# Shaping an antibody against GreA

The starting antibody Fv covered a protruding loop on the bacterial transcription elongation factor GreA, the strand leading out of that loop, and a neighboring hydrophobic patch. The heavy chain met the loop, while the light chain lay across the strand and patch. All structures and binding effects described here were computed, not measured.

Target sequence: MVKQVVLTKEGLEKLENELEELKSVKRKEVAEKIKVALSFGDLSENSEYDEAKNEQAIIEARIADIEVLLKNVRVLDESELSSENVHIGSKVELRVVNPETGSSRVVNYRMVGSNEADPVNGCISDESAVGKAILDHGIGDKVTVEVPAGVMEYEILAISK

Starting antibody: VH: QVQLQETGGGLVQPGASMKLSCKASGFTFTSSAIYWVRQRPGQGLEWVAWINRDGGKADYNDKVKGRATITRDTSSNTAYLQMSSLTSEDTAVYYCAREYNIIDYWGQGTTVTVSS VL: DIVLTQTPLTLPVSPGQRATISCRASQSLTYEGLKYLQWYQQKPGQPPKLLVYWVSNLHSGVPARFSGSGSGTDFTLTIHPVEPEDFATYFCQQDLQSPITFGGGTKLEIK

Here is the predicted structure of the unmutated complex.
Amino acid sequence: MVKQVVLTKEGLEKLENELEELKSVKRKEVAEKIKVALSFGDLSENSEYDEAKNEQAIIEARIADIEVLLKNVRVLDESELSSENVHIGSKVELRVVNPETGSSRVVNYRMVGSNEADPVNGCISDESAVGKAILDHGIGDKVTVEVPAGVMEYEILAISK
Amino acid sequence: QVQLQETGGGLVQPGASMKLSCKASGFTFTSSAIYWVRQRPGQGLEWVAWINRDGGKADYNDKVKGRATITRDTSSNTAYLQMSSLTSEDTAVYYCAREYNIIDYWGQGTTVTVSS
Amino acid sequence: DIVLTQTPLTLPVSPGQRATISCRASQSLTYEGLKYLQWYQQKPGQPPKLLVYWVSNLHSGVPARFSGSGSGTDFTLTIHPVEPEDFATYFCQQDLQSPITFGGGTKLEIK
């Protein structure tokens, strides 16, 4: 059974724009970086080639993820935003940004009660720092959370069941 | 090609100061934080200092806090580590390293020897 | 501070064999499903080079004979088959929390 993902109109547009940029710009840029790195001959200590190949893998994985997501999307209208919030049982996709380093990751969690928490498998407690911060928030909301690695910004990208 | 090049090492006397430089090239300097990590002779790696990507925040190992300063200059793509009151325990190879999500690239290192 | 303990300290192997290096953390290196352990290779006179990030992801250009695994407090780096260029010292590193810390190293030696 293919699960439906619920997004705001703005969330869908952001994903479509990201997909367009990845396919039409980023994919081509990294292919050119690889081509240039290969033109210098010996690759035994070519850090530009190594970096470009890693970047390519990240780009292709993200493209695949977005394409799967878009095939299963339902768009909320404004009247539905308050009724589509994070609760126990929700599956959530988050963008985690570290403002100190500029890095970001996309993570997927399932919200559970504290007795069912299994962070290794993506089941976060509603009483954890991240869980508390996103509880009752809707798609498109951003929250700031202090975690062991520092202060991070979490943006809710998708909520599903 | 991502490159980090440390300079400024050498022989110094106990109690002296040093200033190490880390020249970066091949990436957008302001998109990454910078670490200084040292390796004492025959020993493992030890964090010394960290500075965020825009230079607004820095942090230090307790062993050097109060006598170390990390800075960065975006116009020259260079990070610096200045340390004072050096002792023989500061004798090490000093590396700078780029943090982009994780520490992914290291410089060749510069050797500091604190000896009378 | 999070202590990383590597075993063995020295690992003699012959080329073509399997090498398994262990890293044990003093606390879990997983926070909210995110993993915070890296592996580096260091040859004499050279800086560390990144091999594996977030427990099991190979850095670009790293041969498939390297693999990382583990969870919680126990992690391994596996090299199979060992090649002549793999004789080096290997370090684990955590960045879950400050200060970042490194394991003491495992020296892979030719048998």

Numbering is sequential along each chain. Each candidate was compared with its parent, the best design up to that point.

## CDR-H3 and the neighboring light chain loops

Heavy Arg98Tyr, at the base of CDR-H3, was inferior by the score. The arginine had no consistent target contact, and the tyrosine candidate could not be placed reliably on GreA, so the contacts did not explain the loss.

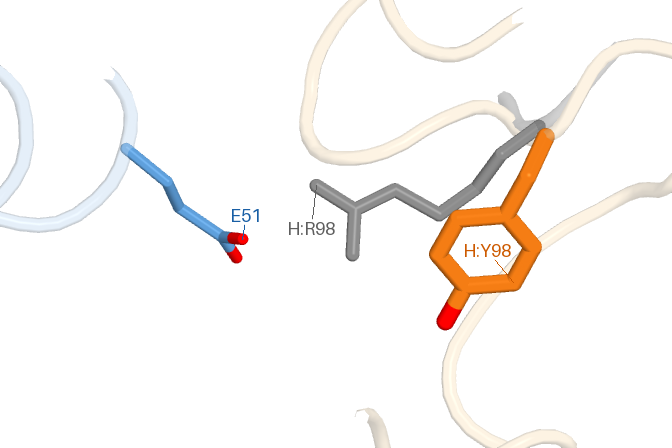
Heavy Arg98Tyr is shown with target Glu51, with the old side chain gray, the new one orange and the target blue. Each close-up shows one of several predicted models, with close polar atoms joined by dashes; the text goes by what most predictions agree on, which may be fewer bonds.

Heavy Asn101Leu/light Gln97Phe, in CDR-H3 and CDR-L3, was predicted to diminish binding greatly. The asparagine had rested against target Ser103 and the glutamine against target Pro148. With both polar amides replaced by hydrophobic groups, no dependable binding mode emerged, though either substitution could have been responsible.

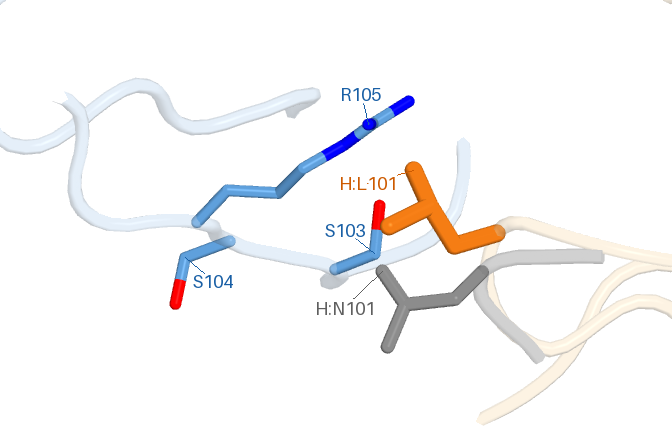
Heavy Asn101Leu is shown with target Ser103, Ser104 and Arg105.

With light Tyr36Leu in CDR-L1, the antibody was predicted to bind far more weakly. The tyrosine had only grazed target Arg105 and Ala149, yet the complex became uncertain without it. Its aromatic ring may have supported the surrounding binder loops in a way leucine could not.

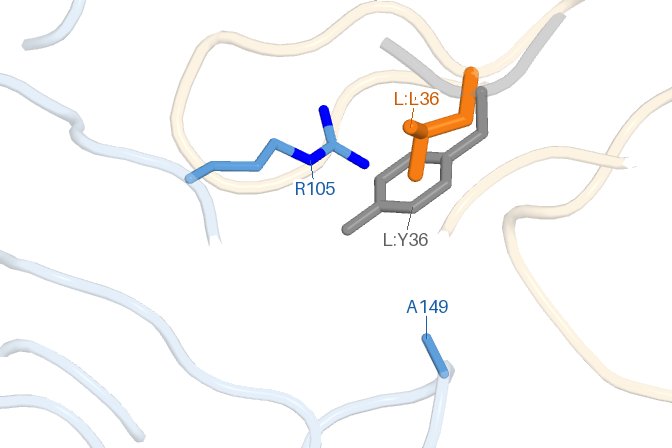
Light Tyr36Leu is shown with target Arg105 and Ala149.

Heavy Glu99Leu, in CDR-H3, was predicted to boost binding. Both side chains lay against target Thr101, but leucine probably did so without the cost of stripping water from a charge. Heavy Trp50 also gained contact with that threonine. The improvement came despite the loss of heavy Arg53's backbone hydrogen bond to target Glu100, heavy Asn52's packing against that glutamate, and heavy Asn101's contact with target Ser103. This candidate became the parent.

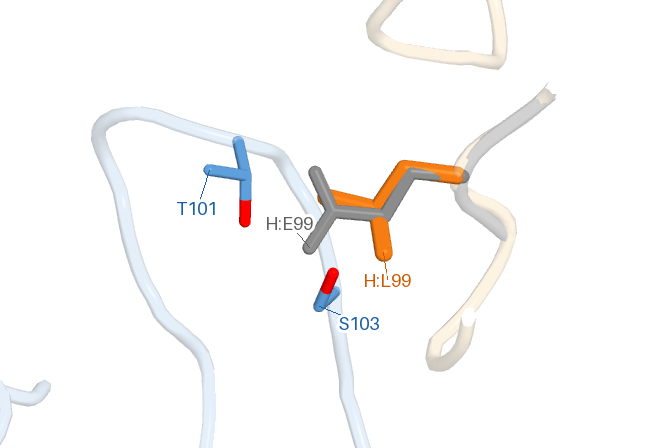
Heavy Glu99Leu is shown with target Thr101 and Ser103.

## CDR-L1 and CDR-H2

Light Tyr31Lys/Glu32Arg was far inferior by the score. In CDR-L1, the tyrosine had covered target Val147 and Pro148, and the glutamate had made a backbone hydrogen bond to target Tyr109. The candidate had no reliable placement, perhaps because two positive side chains suited this largely nonpolar patch poorly.

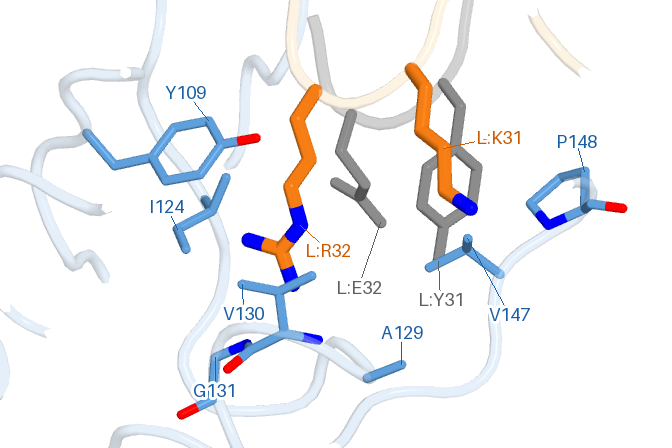
Light Tyr31Lys/Glu32Arg is shown with target residues including Tyr109, Val130, Val147 and Pro148.

Heavy Arg53Tyr/light Tyr36Leu was predicted to diminish binding sharply. The CDR-H2 arginine had touched target Thr101 and Gly102, while the light chain tyrosine had brushed target Arg105. The new contacts were uncertain. Since light Tyr36Leu had already been damaging alone, the result said little about tyrosine at heavy position 53.

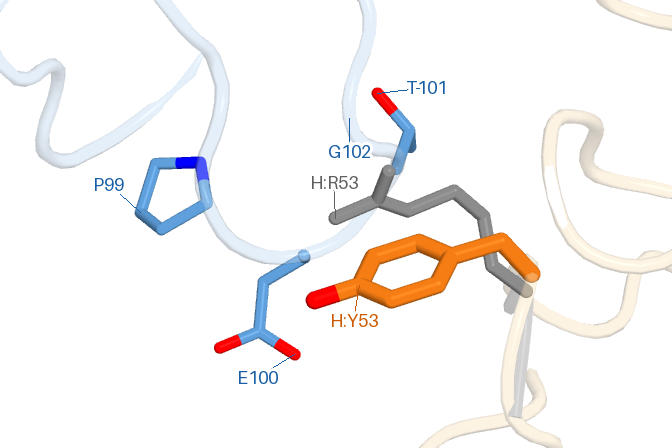
Heavy Arg53Tyr is shown with the target loop from Pro99 to Gly102.

The candidate carrying light Glu32Tyr/Leu34Arg was predicted to bind much more weakly. In the parent, light Glu32 supplied the backbone bond to target Tyr109, and light Leu34 lay against target Arg105 and Val107. No trustworthy arrangement was found for the candidate. Arginine may have been repelled by the target's arginine while making a poor partner for the valine.

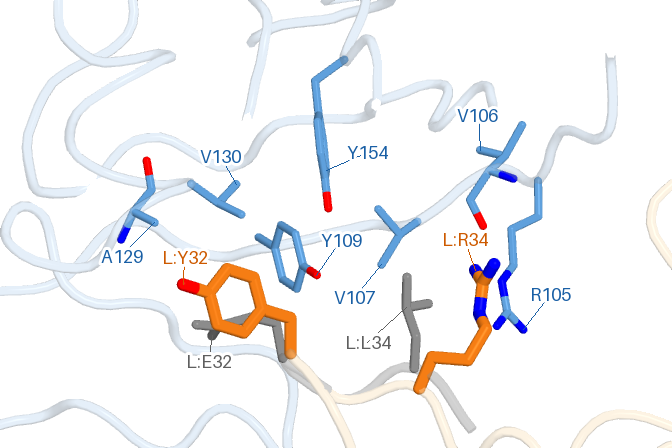
Light Glu32Tyr/Leu34Arg is shown with target residues including Arg105, Val107 and Tyr109.

Heavy Trp50Asp/light Tyr36Glu proved greatly inferior by the score. The CDR-H2 tryptophan had pressed against target Thr101, and the tyrosine had just reached target Arg105. Exchanging both rings for smaller acids left the binding mode unresolved, plausibly by removing packing surface and bringing negative charge near target Glu100.

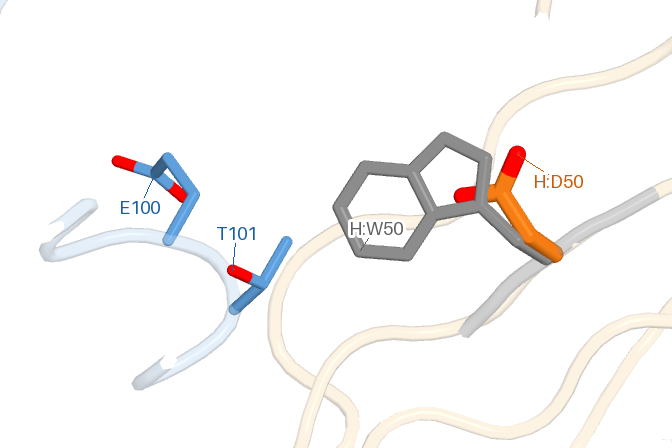
Heavy Trp50Asp is shown with target Glu100 and Thr101.

## Around the target's protruding loop

Heavy Ala58Thr/light Ile100Val, in CDR-H2 and CDR-L3, was predicted to bind more tightly. Neither original residue had a persistent target contact, nor did the new threonine, but the valine met target Thr101 as the antibody shifted position. Heavy Tyr35 and Trp50 gained hydrogen bonds to the backbones of target Thr101 and Glu100, respectively, and the tryptophan also reached target Gly102. Meanwhile, heavy Arg53 left target Thr101 and Gly102, and heavy Lys57 left target Glu100.

Valine is one carbon smaller than isoleucine and may have made room for the target loop, although its effect was not isolated. Both substitutions were carried forward.

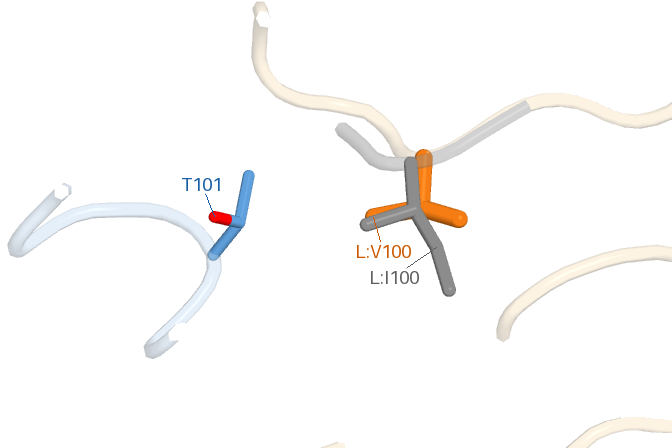
Light Ile100Val is shown with target Thr101.

Light Leu34Gly/Asp95Pro was predicted to diminish binding severely. The leucine had covered target Arg105 and Val107, while the CDR-L3 aspartate had nestled against target Ser103 and hydrogen-bonded to it. Glycine offers no side chain for packing, and proline lacks a polar side chain and restricts the backbone. Either could explain why this candidate had no convincing placement.

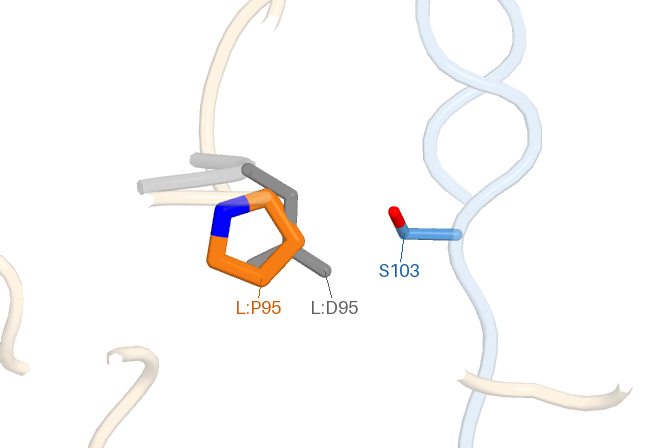
Light Asp95Pro is shown with target Ser103.

By the score, light Glu32Ile/Asp95Ser was far inferior. The parent's hydrogen bonds to target Tyr109 and Ser103 gave way to an uncertain interface. Serine may have been too short to stand in for aspartate, or branched isoleucine may have altered the CDR-L1 backbone.

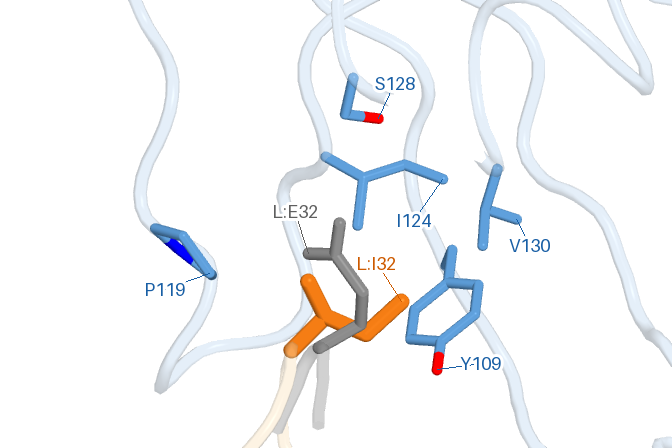
Light Glu32Ile is shown with target residues including Tyr109, Ile124 and Val130.

With heavy Leu99Phe/light Leu34Gly, the antibody was predicted to bind far more weakly. The heavy chain leucine had by now settled against target Gly102, and the light chain leucine still met target Arg105 and Val107. The candidate could not be positioned with confidence. Phenylalanine might have crowded the target loop, but the packing removed by glycine could equally have caused the loss.

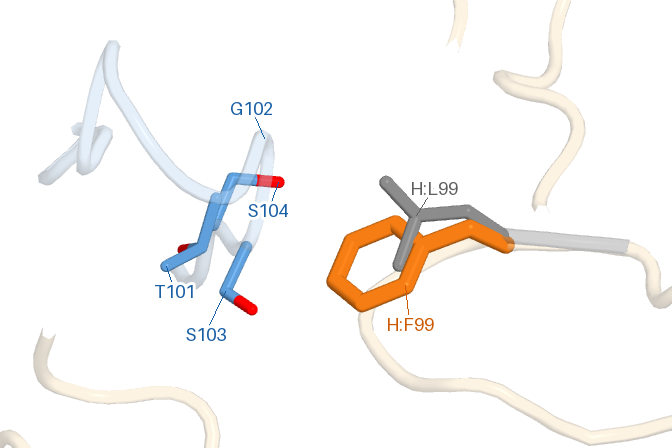
Heavy Leu99Phe is shown with target Thr101 through Ser104.

Heavy Arg53Pro/light Ser98Ala was superior by the score. Heavy position 53 had no lasting target contact as either arginine or proline. In CDR-L3, alanine kept the serine's contact with target Glu100, and elsewhere light Tyr36 gained packing against target Arg105. Proline may have stiffened CDR-H2, or alanine may have avoided burying a hydroxyl, but the contacts did not settle the cause. Both substitutions passed into the new parent.

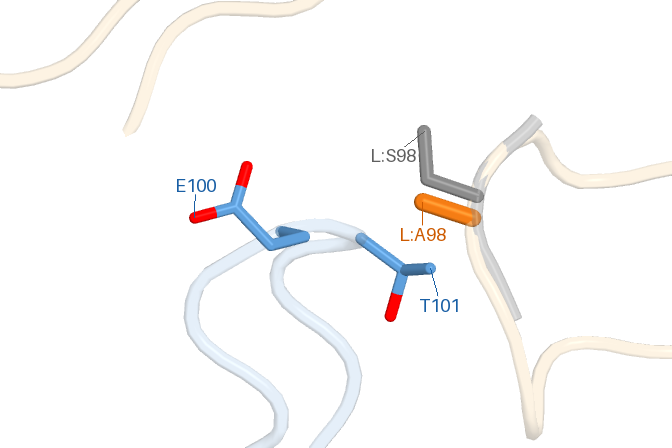
Light Ser98Ala is shown with target Glu100 and Thr101.

## Along the target's strand

Heavy Ser31Ile/light Leu34Trp was predicted to diminish binding greatly. The CDR-H1 serine had skimmed target Asn17, whereas isoleucine found no regular partner. Tryptophan kept the leucine's contact with target Arg105 but not with target Val107, and the antibody shifted. Light Tyr31 traded target Val130 and Pro148 for Met152, and light Glu32 lost its backbone bond to target Tyr109.

New hydrogen bonds from light Tyr36 to target Arg105 and from the backbone of light Asp95 to target Thr101 did not compensate. The bulky indole may have pushed CDR-L1 out of place.

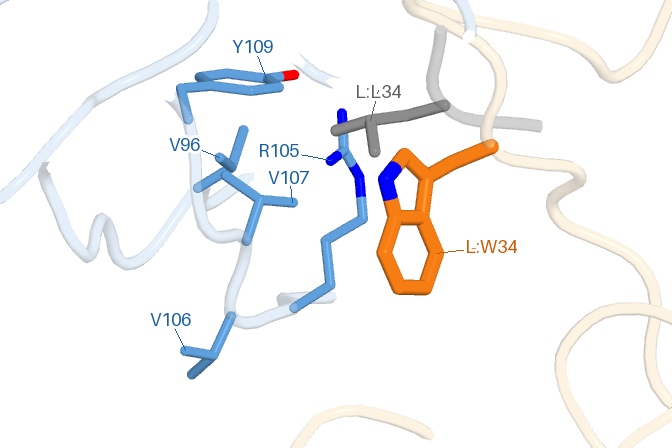
Light Leu34Trp is shown with target residues including Val96, Arg105 and Val107.

Light Trp54Tyr, in CDR-L2, was far inferior by the score. The tryptophan had lain against target Arg105, and with tyrosine the complex was poorly defined. A broad indole is a good partner for arginine's flat, charged end, and the smaller ring probably could not provide the same coverage.

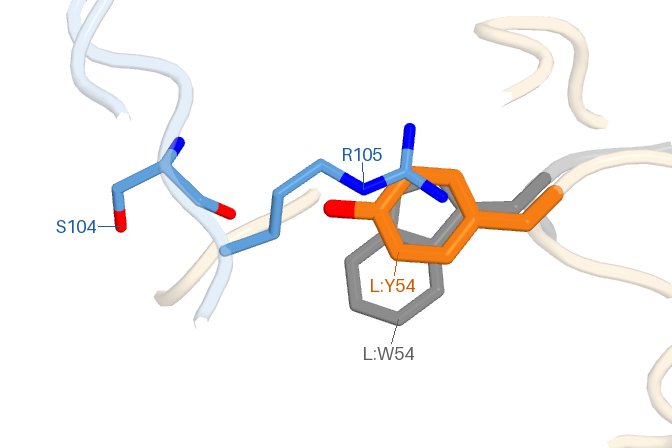
Light Trp54Tyr is shown with target Ser104 and Arg105.

The heavy Asn101Gly/light Leu34Ile candidate was predicted to bind more weakly. Glycine kept the backbone-to-backbone hydrogen bond with target Ser104 but lost the asparagine's additional hydrogen bond and packing there. Isoleucine retained target Arg105 and Val107 and added Val96. Elsewhere, heavy Lys57 gained a hydrogen bond to the backbone of target Pro99, and light Gln97 lost contact with target Ala149. Removing the asparagine side chain may have outweighed the gains, though neither substitution was tested alone.

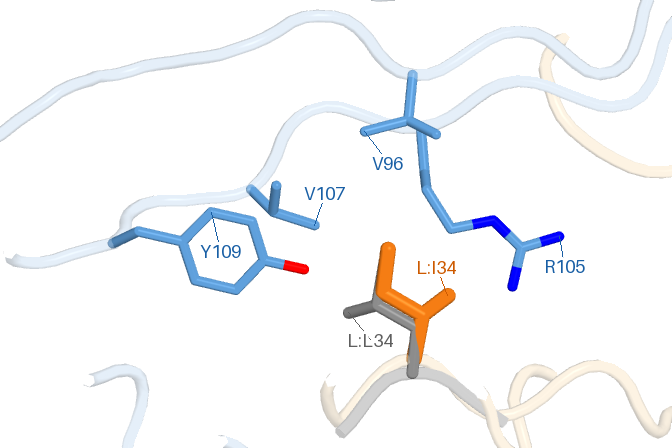
Light Leu34Ile is shown with target Val96, Arg105, Val107 and Tyr109.

## The whole interface

The best design combined heavy Arg53Pro/Ala58Thr/Glu99Leu with light Ser98Ala/Ile100Val. It was far superior to the starting antibody by the score, and its interface was predicted with confidence.

Final antibody: VH: QVQLQETGGGLVQPGASMKLSCKASGFTFTSSAIYWVRQRPGQGLEWVAWINPDGGKTDYNDKVKGRATITRDTSSNTAYLQMSSLTSEDTAVYYCARLYNIIDYWGQGTTVTVSS VL: DIVLTQTPLTLPVSPGQRATISCRASQSLTYEGLKYLQWYQQKPGQPPKLLVYWVSNLHSGVPARFSGSGSGTDFTLTIHPVEPEDFATYFCQQDLQAPVTFGGGTKLEIK

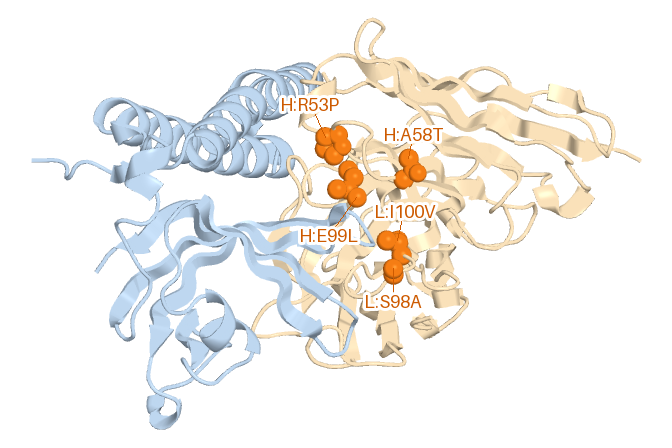
The final complex is shown with GreA pale blue, the antibody pale orange and the side chains that differ from the start as orange spheres.

Around target Glu100 to Gly102, the predictions favored modest nonpolar side chains: leucine at heavy 99 and, with support only from paired substitutions, alanine at light 98 and valine at light 100. Beside them, aromatic heavy Tyr35 and Trp50 hydrogen-bonded to the loop's backbone. Polar partners suited the adjoining serines, with light Asp95 at target Ser103 and heavy Asn101 at target Ser104. Heavy Arg98, initially without a partner, formed a salt bridge with target Glu21 in the final model.

Along the strand and hydrophobic patch, the predictions favored keeping light Trp54 and Tyr36 against target Arg105, a medium-sized aliphatic residue at light 34 over target Val107, light Tyr31 over target Val130, Val147 and Pro148, and light Glu32's backbone bond to target Tyr109. They argued against shrinking the aromatics around target Arg105. On the less direct evidence of paired substitutions, they also disfavored replacing interface rings with charges, removing the serines' polar partners, and putting glycine, arginine or tryptophan at light 34.